# Reading an antibody interface on a copper chaperone

The target is a copper chaperone from Candidatus Kryptonia, possibly a single domain of the full protein.

Target sequence: MNKLTLTVEGMTCHHCEMTIEKAVKQLKNVVSAKADHMNKTLEIIYTGELKIDDVKQKVEEVGYKVLV

Starting antibody Fv: VH: QVQLKQSGPGLVQPSQSLSITCTVSGFSLTDYSVHWVRQSPGKGLEWLGVIYTGGNANYNTPFTSRLSINKDNSKSQVFFKMNSLQSNDTAIYYCARGAYPGGLLLEYWGQGTLVTVSA VL: DILLTQSPVILSVSPGERVSFSCRASQSVGDFLHWYQQRTNGSPRLLIKYISQLADGIPSRFSGSGSGTDFTLSINSVESEDIADYYCQQRSGAIITFGAGTKLELK

In silico complex, binder last:
């Protein structure tokens, strides 16, 4: 299992976290996702291949921004 | 100063296509999404879709078959095209800048484009 | 889709009165409830974000409250410039929807 941690701008509450986690879990190979609005982090546990650009797109679709 | 300026009003015959250009200033299309919303007496404010910073679009379900949103980042222009207009598509069409980060907020709106579909 | 029901359709008040606008969601929308003002011949203007946060440049006489499915916009002392239509907005995933609006008019 692989781990990816990203910085995400725009989370202000637990509902933001759940929205991002639900969106990212739609991606193939994602096992779990945990967002933390206090630390501005998104932690993804995944198998196989996961493209960062796909994560960035999913996060943008629900109104947040992954910082590069 | 953030501005969104829309191309002018249109009279459209039934079954024809609508094209609106939204020209933005005060921000980059690589940093912010642009949304489209229309307003009609029958349906009020109706979200149509969005073009994201990366150039992909998402459309509200009723419009997926006839709506296309594209942009040119270097010209600061967003292009709205909707096909097969009918009389119930008569509305004021707005472009609006999405707020990042967070919430799918529409902070800045264009002046609107009145579109009338003749009977 | 989540339906937003705004009531009443029309509010008629005297200057200086307190008014409240109701927005009810068919399902919980969490904190993702926002309010817009639209004056005659104008574009919508963001008024309140995240239930209760004033947008930049919005006078303090405006306030928002609520949770879950029931939300309220209030003006504590109505001024003539507040004559407008008021809309609530929510998001569900990537989809945005609006209420049908409430018209504020002066007696």
């Amino acid at each position: 299992m692989n781990k990816l941690t990203l910085t995400v701008e725009g989370m202000t509450c637990h509902h933001c976290e759940m929205t991002i986690e639900k969106a990212v879990k739609q991606l193939k190979n994602v096992v779990s996702a945990k967002a933390d609005h206090m630390n501005k982090t998104l932690e993804i546990i995944y198998t196989g291949e996961l493209k960062i650009d796909d994560v960035k797109q999913k996060v943008e679709e629900v109104g947040y921004k992954v910082l590069v | 100063q953030v501005q969104l300026k829309q191309s002018g009003p249109g009279l459209v015959q039934p079954s024809q296509s609508l094209s609106i250009t939204c020209t933005v200033s005060g921000f980059s299309l690589t940093d912010y999404s642009v949304h489209w919303v229309r307003q009609s007496p029958g349906k009020g404010l109706e979200w149509l879709g969005v073009i994201y910073t990366g150039g992909n679009a998402n459309y509200n379900t009723p419009f997926t078959s006839r709506l296309s949103i594209n942009k040119d980042n270097s010209k600061s222009q967003v292009f709205f095209k909707m096909n097969s207009l009918q009389s119930n598509d008569t509305a004021i069409y707005y472009c609006a800048r999405g707020a990042y980060p967070g919430g799918l907020l529409l902070e800045y709106w264009g002046q609107g484009t009145l579109v009338t579909v003749s009977a | 889709d989540i339906l937003l029901t705004q009531s009443p359709v029309i509010l008629s008040v005297s200057p200086g009165e307190r008014v409240s606008f109701s927005c009810r969601a068919s399902q919980s929308v969490g904190d993702f409830l926002h309010w817009y003002q639209q004056r005659t011949n104008g574009s919508p203007r963001l008024l309140i974000k995240y239930i209760s946060q004033l947008a930049d440049g919005i006078p303090s006489r405006f306030s928002g409250s609520g949770s879950g499915t029931d939300f309220t916009l209030s003006i504590n002392s109505v001024e003539s410039e507040d004559i407008a239509d008021y809309y609530c907005q929510q998001r569900s995933g990537a989809i945005i929807t609006f209420g049908a609006g409430t018209k504020l008019e002066l007696k």

The site combines helical residues (His15, Thr19, Asp53, Asp54, Lys56, Gln57, Glu60, Glu61, Val62) with loop residues (Glu9, Gly10, Gly63, Tyr64, Lys65, Leu67). Antibody residues carry H: for the heavy chain or L: for the light, and target residues have no prefix. Numbering is sequential along each chain.

Every structure and binding change here comes from a computer model, and none is measured.

At the start, CDR-H2 meets Gln57, Glu60 and Glu61, while CDR-H3 lies across Glu9, Gly10, Val62 and Gly63. The light chain reaches His15, Cys16, Thr19 and Val62. This design is the current lead until a variant displaces it.

## Round 1: H:Y52N and H:N56G

Suppose we can only afford variants predicted to improve binding. Does H:Y52N with H:N56G qualify?

Prediction: It doesn't; binding goes down.

In CDR-H2, H:Tyr52 rests against Glu60 and Glu61, and H:Asn56 hydrogen-bonds to Gln57. The variant cannot be placed reliably on the target. Losing both a broad ring and a hydrogen-bonding amide plausibly leaves the loop too little to hold the helix.

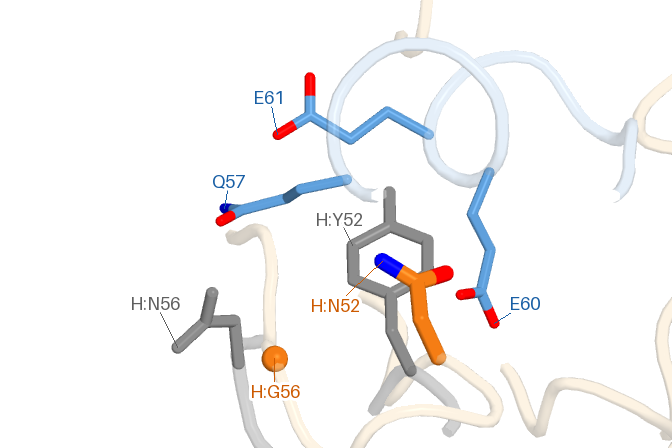
H:Y52N and H:N56G near Gln57, Glu60 and Glu61, with old side chains gray, new ones orange and target residues blue. The close-ups each come from a single predicted structure, whose polar contacts are dashed; a bond that most other predictions lack is treated as absent in the text.

## Round 2: H:D31E and H:L104Y

True or false: compared with the current lead, H:D31E with H:L104Y changes predicted binding very little.

Prediction: False; binding deteriorates.

H:Asp31 in CDR-H1 only grazes Lys65, while H:Leu104 in CDR-H3 lies on Val62 and Gly63. The variant's position is uncertain. A rigid, hydroxyl-tipped ring may fit that small nonpolar patch less well than leucine, though either substitution could be responsible.

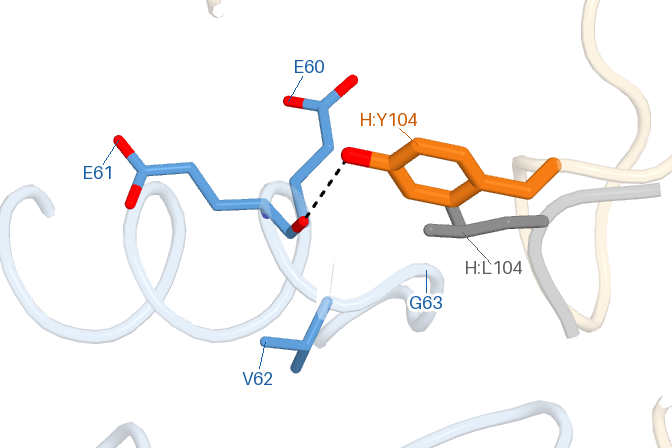
H:L104Y beside Glu60, Glu61, Val62 and Gly63.

## Round 3: H:Y100Q and H:G103R

Might the variant with H:Y100Q and H:G103R be expected to bind more poorly?

Prediction: Yes, much poorer binding is expected.

In CDR-H3, H:Tyr100 has no consistent target contact here, and H:Gly103 just brushes Gly63 and Tyr64. No dependable pose emerges, and such light contacts hardly explain the loss. Arginine may crowd the loop or deny it a bend that glycine allows.

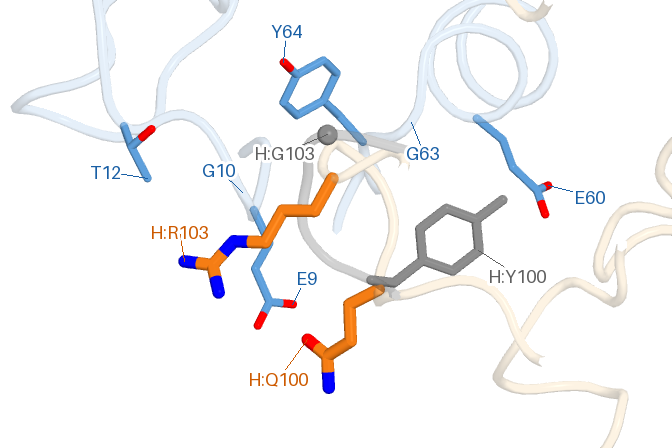
H:Y100Q and H:G103R laid onto the earlier design's pose, near Glu9, Gly10, Gly63 and Tyr64.

## Round 4: L:F32L and L:Y50D

Should we prioritize L:F32L with L:Y50D when choosing binders to make?

Prediction: No, deprioritize it; binding falls sharply.

L:Phe32 in CDR-L1 covers His15, Cys16 and Thr19, whereas L:Tyr50 in CDR-L2 makes no lasting contact. The model cannot settle on a complex for the variant. Leucine may cover less of the patch, and aspartate adds negative charge against an already acid-rich site.

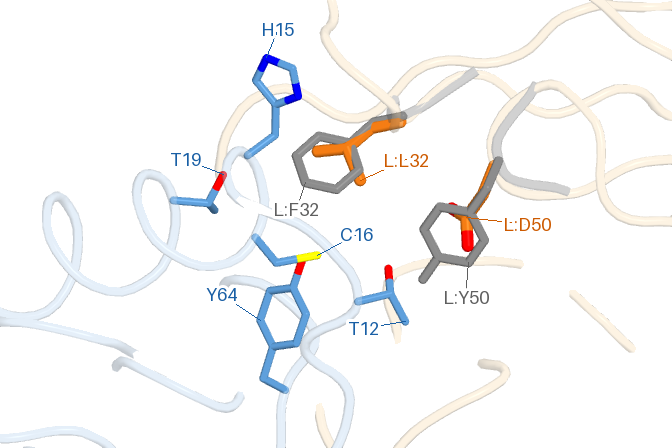
L:F32L and L:Y50D laid onto the earlier design's pose, near His15, Cys16, Thr19 and Tyr64.

## Round 5: H:G54L and L:G30Y

On a budget reserved for predicted gains, does H:G54L with L:G30Y make the cut?

Prediction: It does; binding goes up.

H:Gly54 in CDR-H2 skims Glu60, and leucine extends that light touch to Asp53, Lys56 and Gln57. In CDR-L1, L:Gly30 scarcely reaches His15, but tyrosine packs against it, while L:Phe32 loses Thr19. Both substitutions add surface where there was no side chain, which may explain the gain. The pair becomes the current lead.

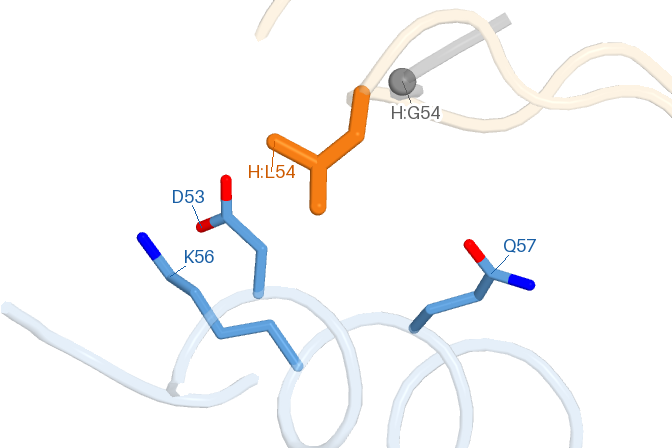
H:G54L beside Asp53, Lys56 and Gln57.

## Round 6: H:D31E and H:S33T

True or false: H:D31E with H:S33T leaves predicted binding about where it is.

Prediction: False; binding improves.

Both positions lie in CDR-H1. In the current lead, H:Asp31 forms a salt bridge with Lys65, which glutamate reduces to a glancing contact. The backbone hydrogen bond between H:Gly102 and Gly63 also goes. However, H:Thr33 presses against Glu60, which serine only brushed.

Threonine's extra methyl group may fill a gap, though it is not tested alone. H:D31E has now accompanied both a loss and a gain, so its own effect is unclear. Both substitutions carry forward.

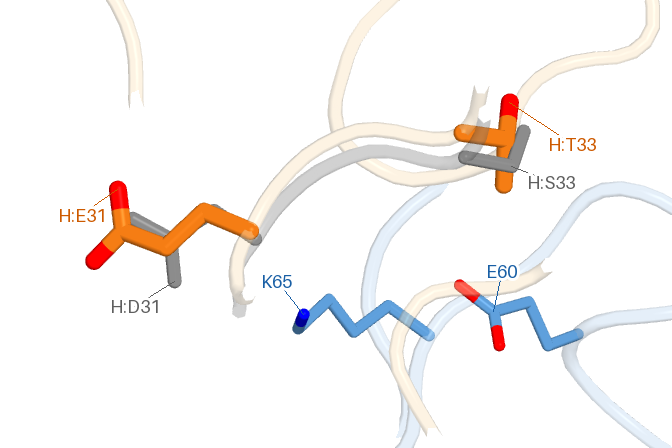
H:D31E and H:S33T with Glu60 and Lys65.

## Round 7: H:Y52M and H:P101M

Would we expect H:Y52M with H:P101M to weaken binding?

Prediction: Yes, and by a wide margin.

H:Tyr52 lies against Glu60 and Glu61, and H:Pro101 in CDR-H3 against Glu9 and Gly10. With methionines there, the variant finds no reliable placement. Flexible chains may be poor replacements for rings that supply a flat face or restrain a loop. As in round 1, the loss of H:Tyr52 is suggestive but not isolated.

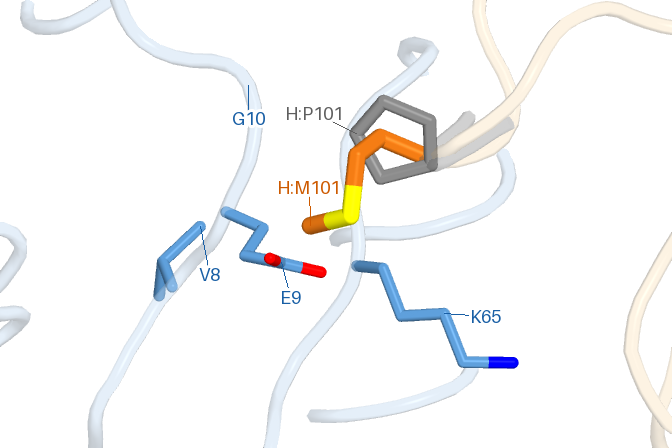
H:P101M laid onto the earlier design's pose, near Val8, Glu9, Gly10 and Lys65.

## Round 8: H:N56R and L:A94L

Does H:N56R with L:A94L deserve priority for production?

Prediction: Yes, prioritize it; binding rises.

H:Arg56 gives up asparagine's hydrogen bond to Gln57, still packs there, and reaches Asp54 to form a salt bridge. A long, positive side chain seems well suited to this acidic helix. In CDR-L3, L:Leu94 lightly touches Glu61 and Val62, where alanine grazed only Glu61.

Nearby, L:Arg91 moves its hydrogen bond from the Val62 backbone to that of Glu61. H:Pro101 gains Tyr64, L:Phe32 gains His15, and H:Leu104 loses Val62. Both substitutions join the current lead, with the credit undivided.

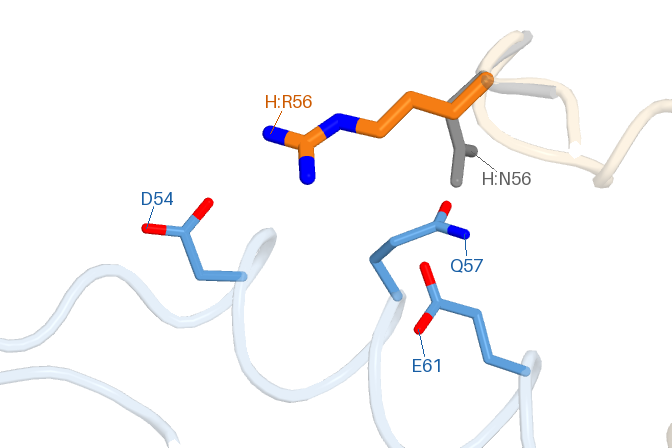
H:N56R with Asp54, Gln57 and Glu61.

## Round 9: H:Y100H

If only predicted improvements get funded, does H:Y100H qualify?

Prediction: It doesn't; binding declines.

By now H:Tyr100 hydrogen-bonds to Glu9 and packs against Glu9 and Lys65. Histidine keeps the hydrogen bond but loses the packing, and a new backbone hydrogen bond between H:Glu31 and Lys65 does not compensate. This lone substitution suggests that tyrosine's larger ring matters beyond its polar tip.

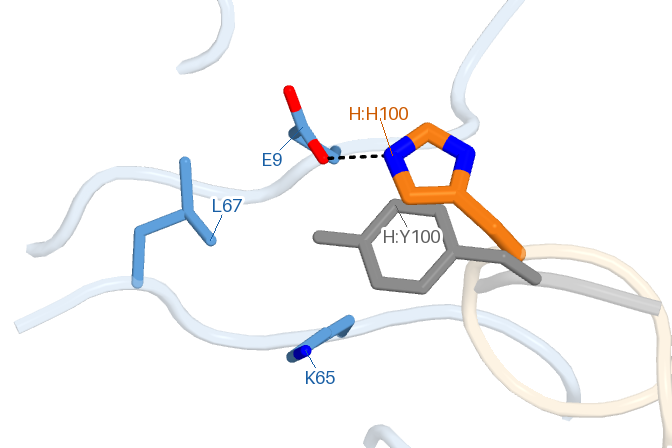
H:Y100H near Glu9, Lys65 and Leu67.

## Round 10: L:Y30G

True or false: L:Y30G makes little difference to predicted binding.

Prediction: False; binding weakens.

Restoring glycine removes the packing against His15 and leaves this position without a stable contact, although H:Leu54 picks up Lys56. Here one half of round 5 is tested alone, and the tyrosine proves useful in the model, probably by giving the histidine a broad surface to rest on.

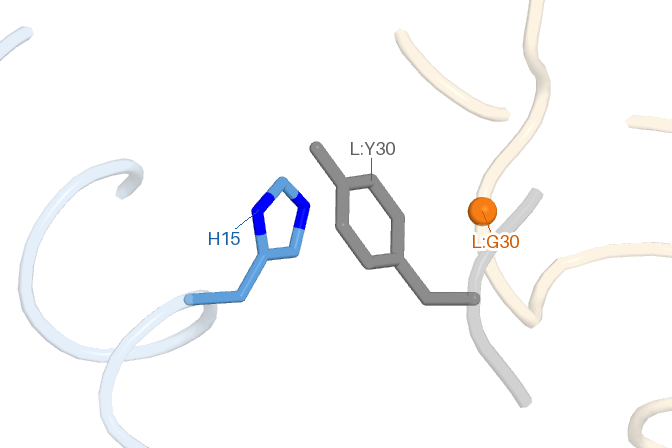
L:Y30G beside His15.

## Round 11: L:L94Y

Might L:L94Y be expected to bind the target more poorly?

Prediction: No; it should bind better.

Leucine brushes Glu61 and Val62, and tyrosine only Glu61, so direct contact does not explain the gain. Elsewhere, H:Asn58 gains a hydrogen bond to Glu61, H:Glu31 gains a backbone hydrogen bond to Lys65, and H:Leu104 recovers Val62. H:Pro101 loses Tyr64 and Lys65, and L:Arg91 releases the Glu61 backbone.

The larger ring may help by adjusting how the antibody sits. This variant becomes the current lead.

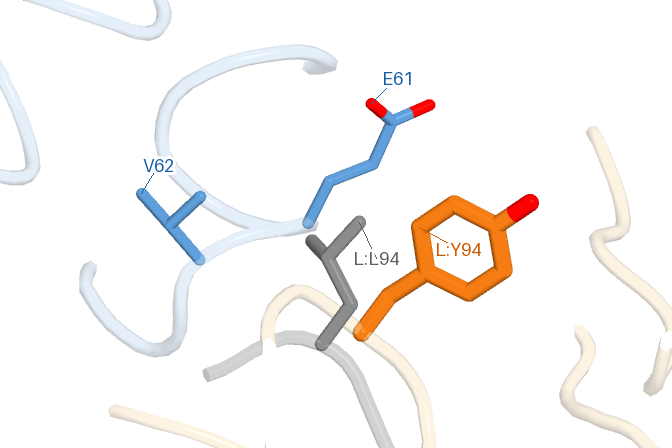
L:L94Y near Glu61 and Val62.

## Round 12: H:L104Y and H:L106F

Should H:L104Y with H:L106F move to the front of the queue?

Prediction: No; binding falls steeply.

H:Tyr104 hydrogen-bonds to the Glu61 backbone and packs on Glu61 and Gly63, but gives up leucine's contact with Val62. Position H:106, also in CDR-H3, has no persistent contact with either side chain. Meanwhile H:Asn58 loses its bond to Glu61, and H:Tyr100 lets go of Glu9.

The added bulk may displace the loop, so that one new bond costs several others. H:L104Y has now appeared in two losing pairs, though never alone.

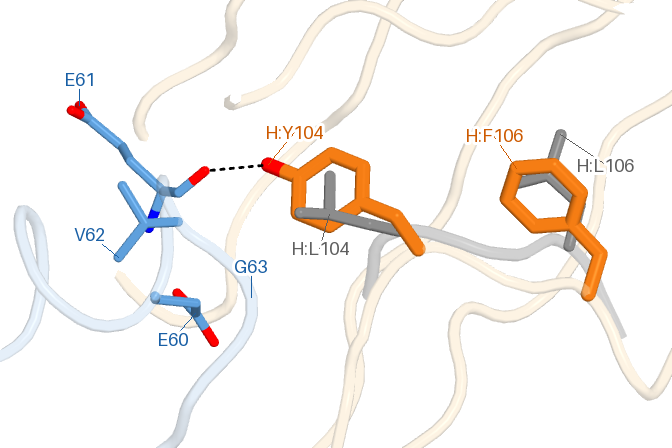
H:L104Y and H:L106F, with Glu60, Glu61, Val62 and Gly63.

## Round 13: H:L105A and L:S92L

With money only for predicted gains, do we make H:L105A with L:S92L?

Prediction: We don't; binding drops a long way.

Neither H:Leu105 in CDR-H3 nor L:Ser92 in CDR-L3 steadily touches the target, and H:Ala105 does not either. L:Leu92 does reach His15, while L:Asp31 gains a hydrogen bond to Thr12 and L:Phe32 packs on Cys16.

Yet the heavy chain loses the H:Arg56 salt bridge to Asp54 and the hydrogen bonds from H:Asn58 to Glu61 and H:Tyr100 to Glu9. The antibody may be tilting toward its light chain, or CDR-H3 may have lost internal support.

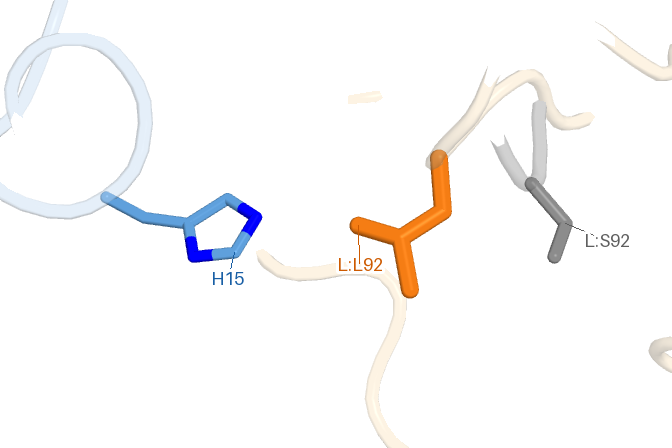
L:S92L beside His15, with the old binder laid onto the new pose.

## Round 14: H:L54Y and H:R56N

True or false: H:L54Y with H:R56N hardly alters predicted binding.

Prediction: False; binding deteriorates greatly.

H:Leu54 now rests on Asp53, whereas tyrosine lies on Lys56 and Gln57. H:Asn56 merely grazes Gln57 and Glu61, and the salt bridge to Asp54 is gone. H:Tyr52 also loses Gln57, and H:Glu31 its backbone bond to Lys65. Releasing both aspartates plausibly loosens the hold of CDR-H2 on the helix.

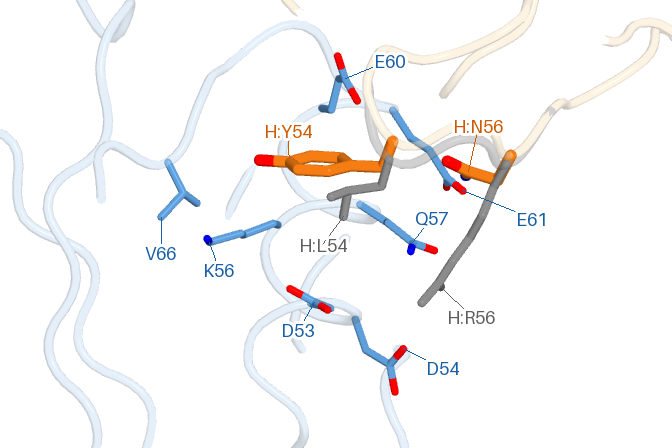
H:L54Y and H:R56N near Asp53, Asp54, Lys56, Gln57 and Glu61.

## Round 15: H:R56N and L:Y30V

Is poorer binding to be expected from H:R56N with L:Y30V?

Prediction: Yes, far poorer.

H:Asn56 recovers its original hydrogen bond to Gln57 but cannot replace the salt bridge to Asp54. L:Val30 still meets His15, with a smaller side chain. H:Pro101 gains Gly10, H:Gly102 bonds to the Gly63 backbone, and L:Arg91 packs on Val62, but both H:Tyr100 and H:Pro101 lose contacts with Glu9.

Both pairs that remove H:Arg56 fare badly, which points to the salt bridge without isolating it.

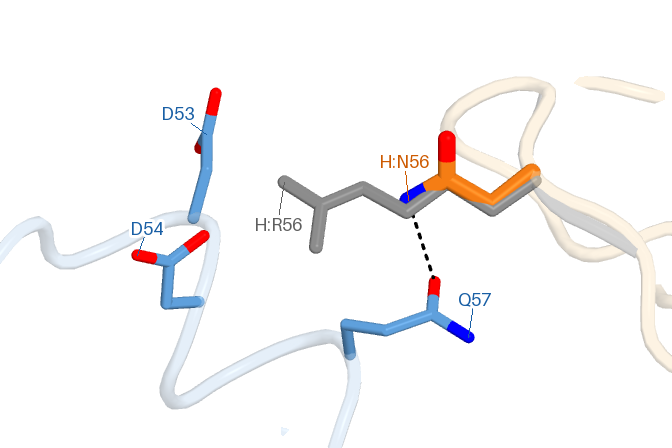
H:R56N with Asp53, Asp54 and Gln57.

## What the target asks of a binder

The best design is the lead from round 11, predicted to bind far better than the start and modelled with a confident interface. It carries H:D31E, H:S33T, H:G54L, H:N56R, L:G30Y and L:A94Y.

Final sequence: VH: QVQLKQSGPGLVQPSQSLSITCTVSGFSLTEYTVHWVRQSPGKGLEWLGVIYTLGRANYNTPFTSRLSINKDNSKSQVFFKMNSLQSNDTAIYYCARGAYPGGLLLEYWGQGTLVTVSA VL: DILLTQSPVILSVSPGERVSFSCRASQSVYDFLHWYQQRTNGSPRLLIKYISQLADGIPSRFSGSGSGTDFTLSINSVESEDIADYYCQQRSGYIITFGAGTKLELK

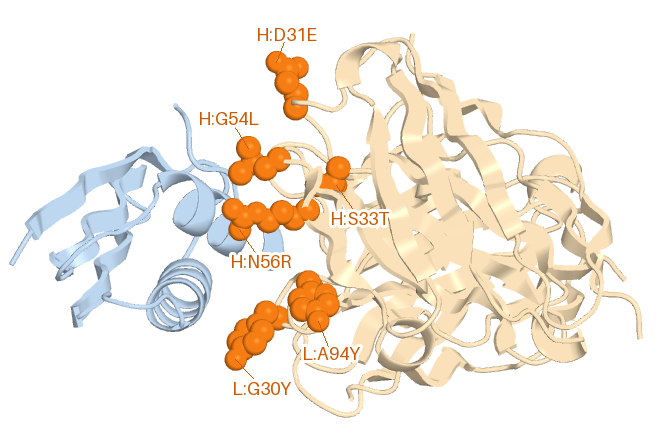
The final complex, with the target pale blue, the binder pale orange and side chains that differ from the start as orange spheres.

Along the acidic helix, the predictions favor a long positive side chain at H:56 for Asp54 and an aromatic ring at H:52 across Gln57, Glu60 and Glu61. Hydrogen bonds from H:Thr53 to Glu60 and H:Asn58 to Glu61 complete the hold, with H:Thr33 and H:Leu54 adding compact packing.

Over the target's loops, they favor tyrosine at H:100 for Glu9 and Lys65, proline at H:101, and leucine at H:104 on Val62 and Gly63. The light chain offers aromatic rings at L:30 and L:32 to His15, and L:Arg91 bonds to the Val62 backbone. Tyrosine at L:94 appears to help indirectly.

Single substitutions support the tyrosines at H:100, L:30 and L:94, while the other preferences rest on paired changes or modelled contacts. The predictions argue against shrinking the contacting rings, adding bulk within CDR-H3, or gaining a local contact at the expense of those to Glu9, Asp54 and Glu61.